Editing a nanobody against a Streptobacillus Panacea domain-containing protein

A serine ends the target chain and lies within the binding site, beside strands bearing glutamates and aromatic residues. The target is a Panacea domain-containing protein from Streptobacillus, possibly one domain of it, and the binder is a nanobody. All structures and binding outcomes here are computed, and none has been tested experimentally.

Target sequence: MKAFEISKWILEKNPSLCFGTYDGNVKLNKLLYFSNLMYYTLYDENLIDDKFTKWDNGPVIKSIYVDYRYHDCKEIKSSKSIEFDDKVKKVIDIINFVYSDKTANALSDETHNHSIWIEQHKNGYIDFSRIDEKEKKLMRKIYSCYKNIDFDNLKLKVVNEVKYYYFKNELEITDEIIKQLENNVTNEEYIFLEVYNGELIFS

Starting nanobody: EVQLVESGGGLVQTGDSLRLSCAASGSDFGELPAAWFRQAPGKQRELVARVIRSGIMNYADFAKVRFTISRDTAKQTVYLQMSSLRPEDTAVYYCAVYRGRGIYWGQGTQVTVSS

The predicted pose of the binder on its target:
């Protein structure tokens, strides 16, 4: 697939990335990289036809970087909206869910531990056929954890800086529920809201 | 009321595998979100892994590769499969179940990993 088509989807799912920041450019390129890394691990082929280049802040697709930084994402935004097949959609949904809230520095730092980045010379192309078994094992584990999520129905509500995930086909967020969320005290990064036998469960 | 009983802890060596079990008596344990936590001496209790009703599994960073949570709804049992154990995994491991806003805890099982 073309990097511009996937980048369009990423920007639509993450409007905060659209404003031309340095960190936004790093995050966009890393979400593309992790999508290709997981897909290659699962299916032994590249998801993205475009080549990733080794840069100091991790792997980058140069054409995406240039369009983002210098052209206000003109080519990305004008790219064809495509309907992804099920295998592709699952991978990009999982990567977006797991990685999109991480900082640009955290994403970049993770890529610095990858053998395919470390072993490559500066400005060289990343060779996904050489992914280390450690990275493959992590990608397979992430996939297994999230492959059954119904992302089309998954919604996020943020209350007092706590992230509450729920499925819109299982739970309607009412004013009464919002009051419960406002009164909730937790150290958790995020909480799932589910209903069982009429009872709201915070997990 | 759910009562939780952990088992499978013990003394093992670095590199060993160990399977923890948590059995519940009473109602609908297999239908509730469940988790494993651990607490090392002098440290705060920390999440190891959680499985929610929909089957989504969450892992702490130290557990993502080496540990696997699972459950058998028919037996009302939750498992934690631990592999490649290290001395820093030494802790009391607690089973937990979520109901409403509450968390219900087992009494814990000791895991000790020697070098």
């Amino acid at each position: 697939m073309k990097a511009f088509e996937i980048s369009k989807w990423i920007l639509e799912k993450n409007p905060s990335l659209c404003f031309g920041t340095y960190d936004g450019n790093v995050k966009l390129n890393k979400l593309l990289y992790f999508s290709n890394l997981m897909y290659y691990t699962l299916y032994d082929e590249n998801l993205i036809d475009d080549k990733f280049t080794k840069w100091d802040n991790g792997p980058v697709i140069k054409s995406i970087y240039v369009d983002y930084r210098y052209h206000d994402c003109k080519e990305i935004k004008s790219s064809k909206s495509i309907e992804f097949d099920d295998k592709v959609k699952k991978v990009i949904d999982i990567i977006n869910f797991v990685y999109s809230d991480k900082t640009a520095n955290a994403l970049s730092d993770e890529t610095h531990n990858h053998s395919i980045w470390i072993e490559q010379h500066k400005n060289g192309y990343i060779d996904f056929s050489r992914i280390d078994e450690k990275e493959k094992k992590l990608m397979r584990k992430i996939y297994s954890c999230y492959k059954n999520i119904d992302f089309d129905n998954l919604k996020l509500k943020v209350v007092n800086e706590v992230k509450y995930y729920y499925f819109k086909n299982e739970l309607e967020i009412t004013d009464e529920i919002i009051k419960q969320l406002e009164n909730n005290v937790t150290n958790e990064e995020y909480i799932f809201l589910e209903v069982y036998n009429g009872e709201l469960i915070f997990s | 009321e759910v009562q939780l009983v952990e088992s499978g802890g013990g003394l093992v060596q670095t590199g060993d595998s160990l399977r923890l079990s948590c059995a519940a008596s009473g109602s609908d344990f297999g239908e509730l979100p469940a988790a494993w936590f651990r607490q090392a001496p002098g440290k705060q209790r920390e999440l190891v892994a959680r499985v929610i009703r929909s089957g989504i599994m969450n892992y702490a960073d130290f557990a993502k590769v080496r540990f696997t949570i699972s459950r058998d709804t028919a037996k009302q049992t939750v498992y934690l499969q631990m592999s490649s154990l290290r001395p820093e995994d030494t802790a009391v491991y607690y089973c937990a179940v979520y109901r409403g806003r509450g968390i219900y805890w087992g009494q814990g099982t000791q895991v000790t990993v020697s070098s």

Numbering is sequential along each chain, not an antibody scheme. Edited residues are the binder's, and their contact partners are the target's.

Step 1. Arg50Lys/Arg53Phe/Tyr98Asn alters CDR2 and CDR3. Arg50 pairs with Glu188 and hydrogen-bonds to the Ser203 backbone, Arg53 lies against Glu194 and Tyr196, and Tyr98 rests on Ser203. With these edits, the binder is expected to bind far less tightly than the starting design, which remains the running best. No reliable complex emerges, though disturbing two supports of the target's terminus may matter.

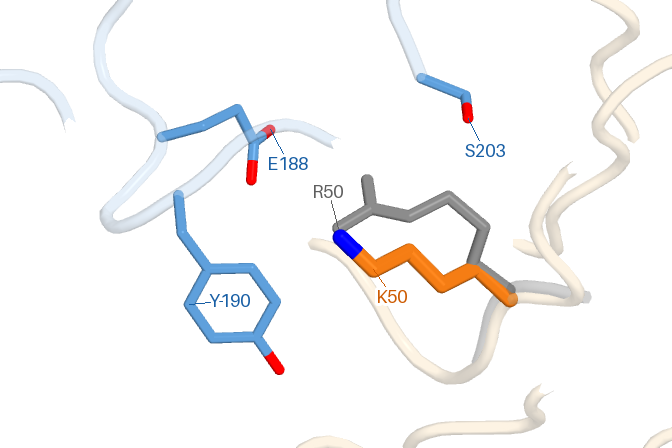
Arg50Lys, overlaid on the earlier pose near target Glu188 and Ser203, with the old side chain gray, the new orange and target residues blue. Throughout, dashed lines are the polar contacts of just the one model drawn; a bond that most other predictions lack is treated as absent in the text.

Step 2. Asp28Pro/Tyr59Ala/Tyr98Lys touches all three CDRs. Asp28 hydrogen-bonds to Tyr196, Tyr59 covers the helical Lys141 and Cys145, and Tyr98 meets Ser203. Under this variant, interaction is predicted to be strongly disfavoured, and the edits are dropped. The binder's placement is uncertain; losing two aromatic rings plausibly removes useful packing.

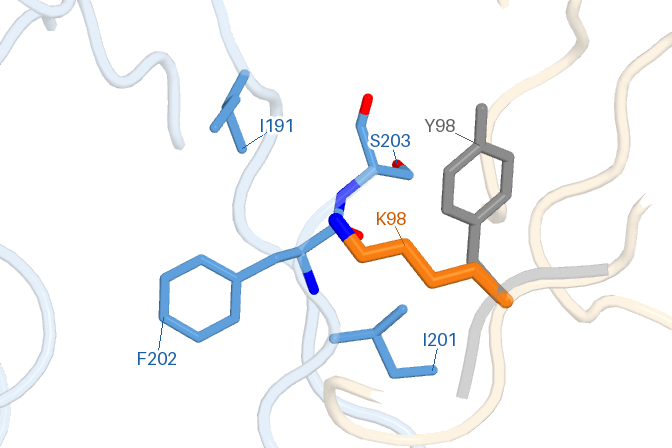
Tyr98Lys, overlaid on the earlier pose near target Phe202 and Ser203.

Step 3. Ser54Arg replaces a CDR2 serine whose backbone hydrogen-bonds to Glu194. In this variant, predicted recognition is better, and it becomes the running best. Arg54 forms a salt bridge with Glu170 and a backbone hydrogen bond to Asn148. Binder Arg53 also reaches Glu170, while binder Asp28 leaves Tyr196. A long, positive side chain probably suits this acidic patch.

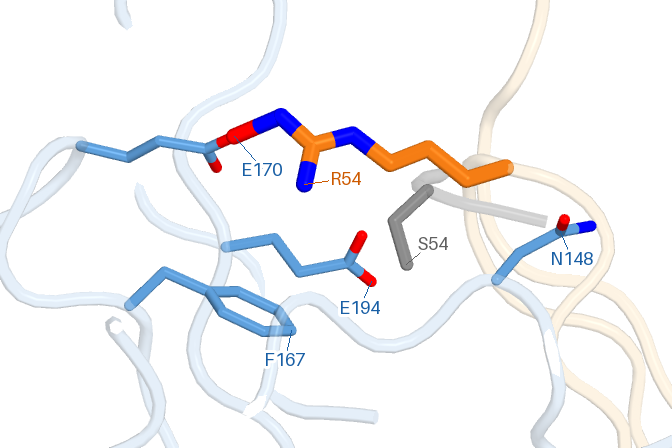
Ser54Arg with target Asn148, Phe167, Glu170 and Glu194.

Step 4. Leu32Arg/Ile52Asn/Asn58Arg spans CDR1 and CDR2. Leu32 touches Tyr196 and Ile201, Ile52 contacts Phe192, and Asn58 hydrogen-bonds to Tyr190. With these edits, the binder is expected to bind more tightly, and all are carried forward. Arg32 pairs with Glu199 while staying on Tyr196, and Asn52 hydrogen-bonds to Glu194. Arg58 bridges to Glu188 and bonds to the Tyr190 backbone. Charge complementarity is a likely reason, but no edit is isolated.

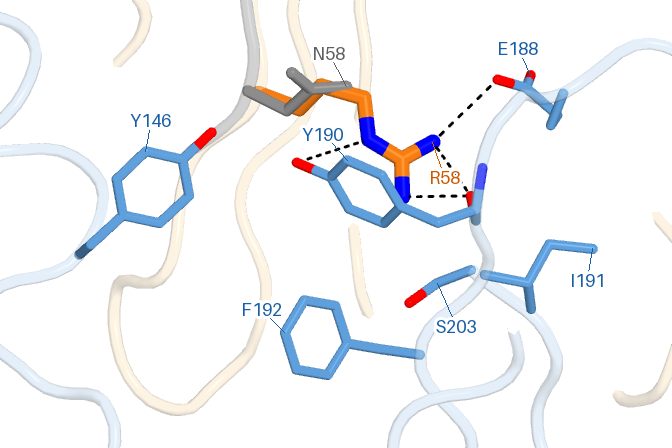
Asn58Arg with target Glu188, Tyr190 and Phe192.

Step 5. Asp28Gly/Asn52Asp changes a CDR1 aspartate now without a steady partner and the asparagine bonded to Glu194. Under this variant, interaction is predicted to be favoured, making it the running best. Gly28 has no lasting contact, and Asp52 puts a negative charge beside Glu194, normally a repulsive arrangement. Binder Arg32 gains packing against Ile201, but the contacts do not really explain the result.

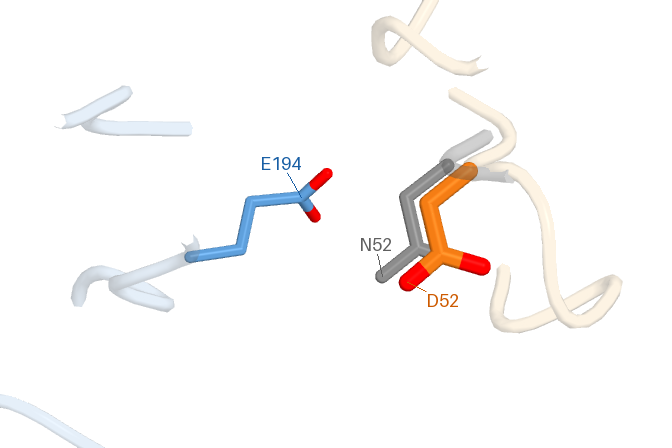
Asn52Asp beside target Glu194.

Step 6. Pro33Ile/Arg58Val replaces the CDR1 proline nestled against Glu194, Ile201 and Ser203, and the arginine holding Glu188 and Tyr190. In this variant, predicted recognition is much poorer, so the running best stands. Ile33 keeps only Ser203, Val58 merely grazes Tyr190, and binder Arg32 loses Glu199. Valine lacks arginine's reach and charge, and replacing the rigid proline may unsettle CDR1.

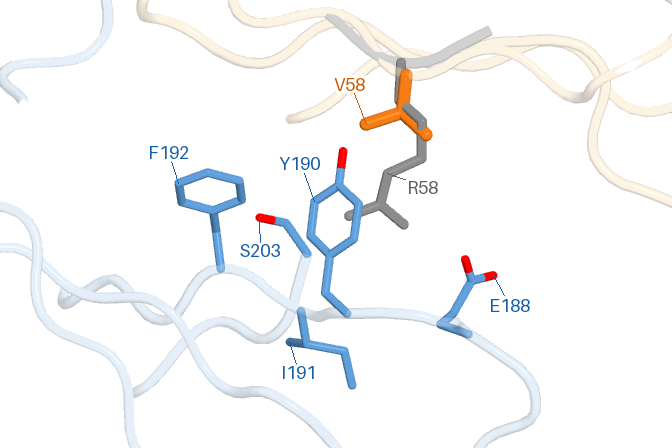
Arg58Val with target Glu188 and Tyr190.

Step 7. Glu31Asn/Asp52Thr alters the CDR1 glutamate that lies on Tyr196 and bonds to it through the backbone, plus the aspartate near Glu194. With these edits, the binder is expected to bind less tightly, and neither is kept. Asn31 retains the packing without the bond, Thr52 touches Phe192, and binder Arg53 loses Glu170. These losses may outweigh any relief from removing the like-charge pair.

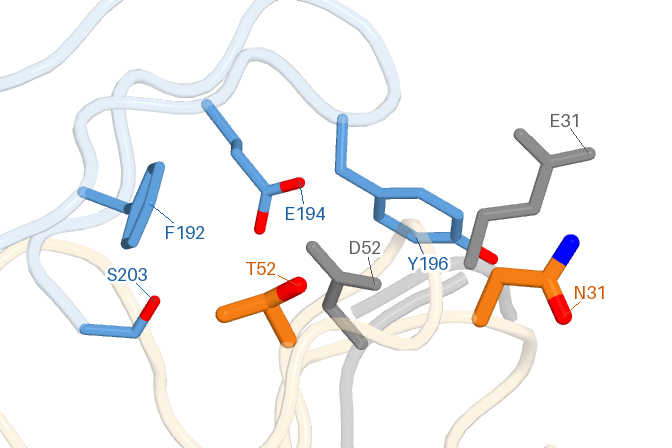
Glu31Asn/Asp52Thr with target Phe192, Glu194 and Tyr196.

Step 8. Arg54Asp/Arg99Ile replaces the arginine engaging Asn148, Phe167 and Glu170, and a CDR3 arginine that only brushes Glu199. Under this variant, interaction is predicted to be heavily disfavoured, and it is discarded. No dependable binding geometry appears. Repulsion between Asp54 and the target's Glu170 is plausible, although Ile99 may contribute.

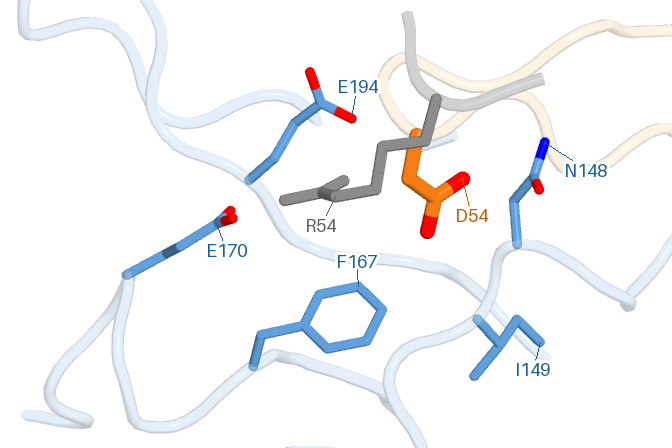
Arg54Asp, overlaid on the earlier pose near target Phe167, Glu170 and Glu194.

Step 9. Arg54Tyr/Tyr98Arg/Arg101Gly changes the partners of Glu170 and Ser203, plus the CDR3 arginine that lies on Phe202 and bonds to the Gln180 backbone. In this variant, predicted recognition is far poorer, leaving the running best unchanged. Tyr54 keeps the Asn148 bond but offers Glu170 only a neutral hydrogen bond. Arg98 and Gly101 scarcely reach the target. Weaker charge pairing and a loosened CDR3 probably both count.

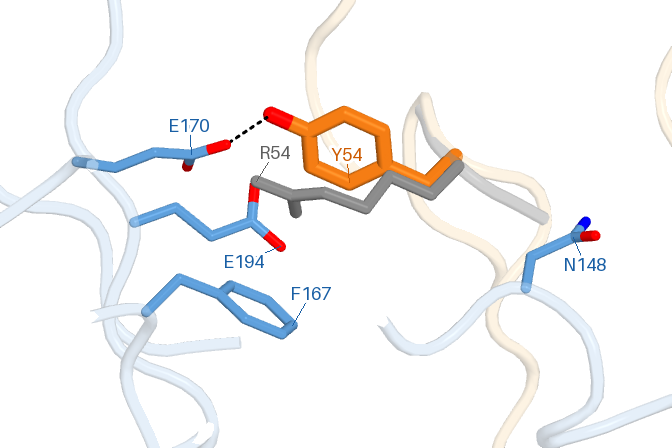
Arg54Tyr with target Asn148, Phe167 and Glu170.

Step 10. Arg53Asn/Arg54Tyr/Arg58Ile replaces three CDR2 arginines that between them pair with Glu170, Glu194 and Glu188. With these edits, the binder is expected to bind much less tightly, and none is retained. The complex cannot be placed confidently, perhaps because so much charge pairing goes at once. Tyr54 still allowed a pose in step 9, so it is unlikely to be the sole cause.

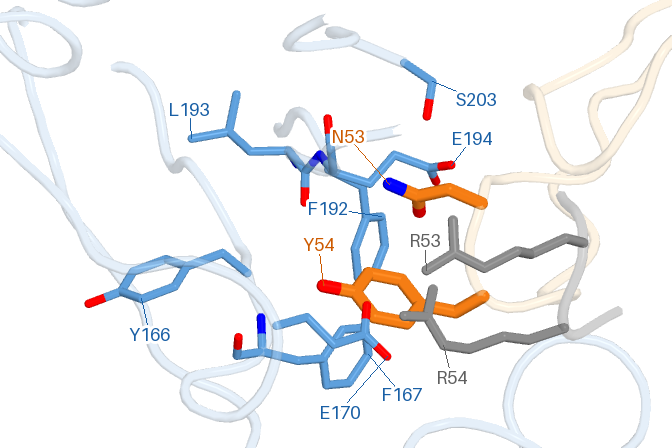
Arg53Asn/Arg54Tyr, overlaid on the earlier pose near target Phe167, Glu170 and Glu194.

Step 11. Arg32Gln/Tyr59Arg changes the arginine spanning Tyr196, Glu199 and Ile201, and the tyrosine over Lys141 and Cys145. Under this variant, interaction is predicted to be strongly disfavoured, and the running best holds. The pose is unresolved. Glutamine cannot form a salt bridge, and Arg59 would bring positive charge toward the target's Lys141; either could hurt.

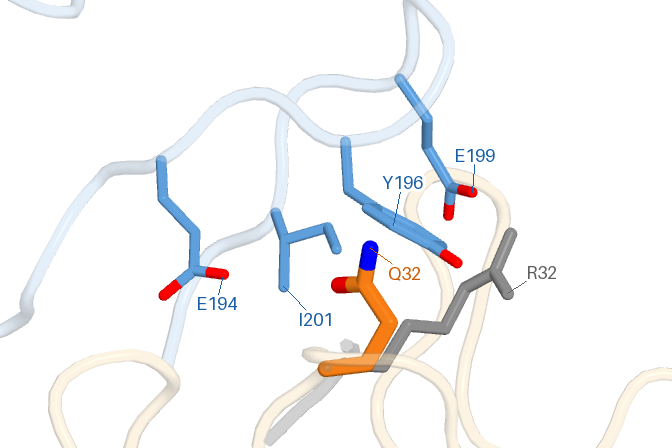
Arg32Gln, overlaid on the earlier pose near target Tyr196, Glu199 and Ile201.

Step 12. Gly30Leu/Gly100Thr/Arg101Val edits CDR1 and CDR3. Gly30 skims Tyr196, the Gly100 backbone bonds to Glu199 and Phe202, and Arg101 holds Gln180 and Phe202. In this variant, predicted recognition is poorer, and it is set aside. Thr100 adds contacts with Glu199 and Leu200 but loses the Phe202 backbone pairing, while Leu30 and Val101 find no steady partner. The additions apparently fail to compensate for releasing Phe202.

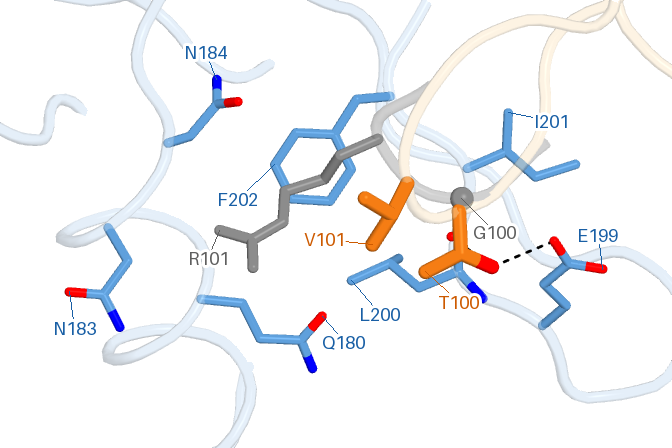
Gly100Thr/Arg101Val with target Gln180, Glu199, Leu200 and Phe202.

Step 13. Met57Arg/Arg99Tyr/Arg101Ile changes the CDR2 methionine that packs against Ser144 and Cys145 and pairs backbones with the latter. Arg99 borders Glu199, and Arg101 meets Gln180 and Phe202. With these edits, the binder is expected to bind far less tightly, so they are dropped. Arg57 hydrogen-bonds to Ser144 but loses Cys145, Tyr99 remains peripheral, and Ile101 keeps only Phe202. Losing anchors on two target helices may explain the drop.

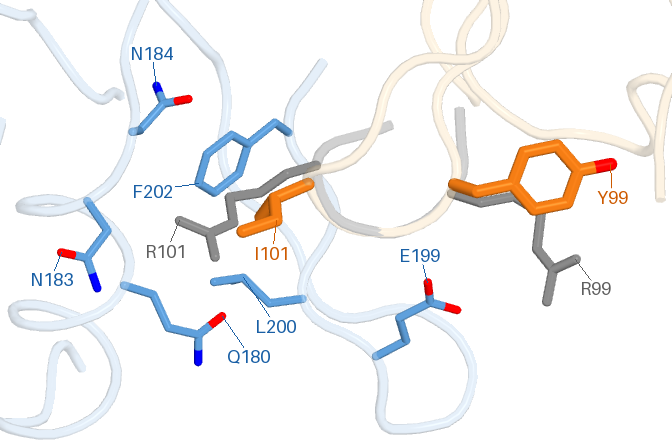
Arg99Tyr/Arg101Ile with target Gln180, Glu199 and Phe202.

Step 14. Arg54Ser/Met57Ile restores the original serine in place of Glu170's partner and replaces the methionine on Ser144 and Cys145. Under this variant, interaction is predicted to be greatly disfavoured, and neither edit stays. No trustworthy pose results. The reversion presumably forfeits the gain of step 3, and branched isoleucine may fit the helix surface poorly.

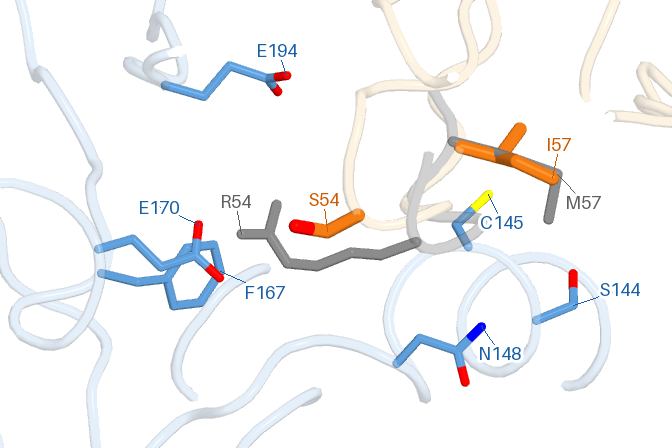
Arg54Ser/Met57Ile, overlaid on the earlier pose near target Ser144, Cys145 and Glu170.

Step 15. Pro33Lys alone replaces the proline against Glu194, Ile201 and Ser203. In this variant, predicted recognition is much poorer, and the proline stays. Lys33 bonds to the Phe202 backbone and touches Ser203, but binder Glu31 and Arg32 both leave Tyr196. Together with step 6, this suggests that proline holds CDR1 in shape.

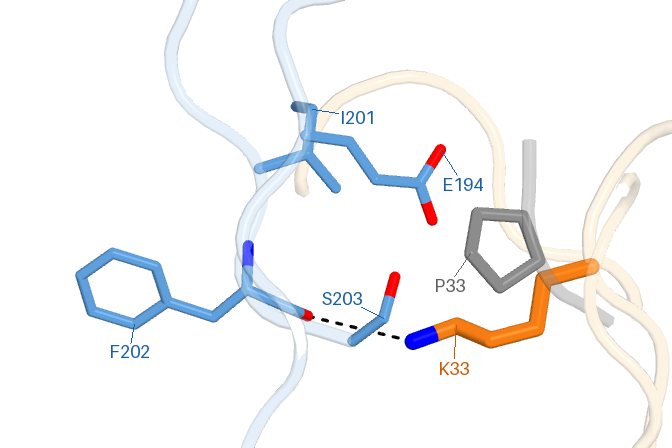
Pro33Lys with target Glu194, Ile201, Phe202 and Ser203.

The overall best is the step 5 design, carrying Asp28Gly/Leu32Arg/Ile52Asp/Ser54Arg/Asn58Arg. It has a confidently modelled interface and is predicted to bind far better than the start.

Final nanobody: EVQLVESGGGLVQTGDSLRLSCAASGSGFGERPAAWFRQAPGKQRELVARVDRRGIMRYADFAKVRFTISRDTAKQTVYLQMSSLRPEDTAVYYCAVYRGRGIYWGQGTQVTVSS

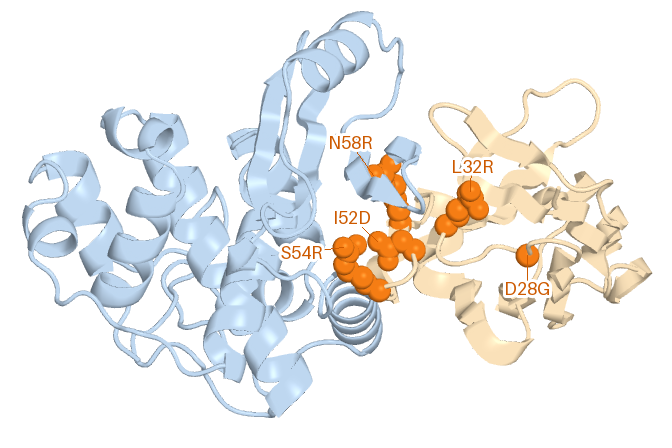
The final complex, with the target pale blue, the binder pale orange and side chains that differ from the start as orange spheres.

The predictions favour long, positive side chains facing the target's glutamates: binder Arg54 at Glu170, Arg53 at Glu170 and Glu194, Arg58 at Glu188 and Arg32 at Glu199. Only Arg54's benefit is shown in isolation. Charge is not a universal rule, since binder Asp52 is accommodated beside Glu194.

They also favour preserving shape and packing. Binder Pro33 has the most direct support, while grouped edits suggest keeping Met57 and Tyr59 against the target's Cys145 helix, Arg50 and Tyr98 on its Ser203, and Gly100 and Arg101 along its Phe202. The changes to avoid are replacing that proline, neutralising or reversing the paired arginines, and trading backbone hydrogen bonds for extra side-chain contacts.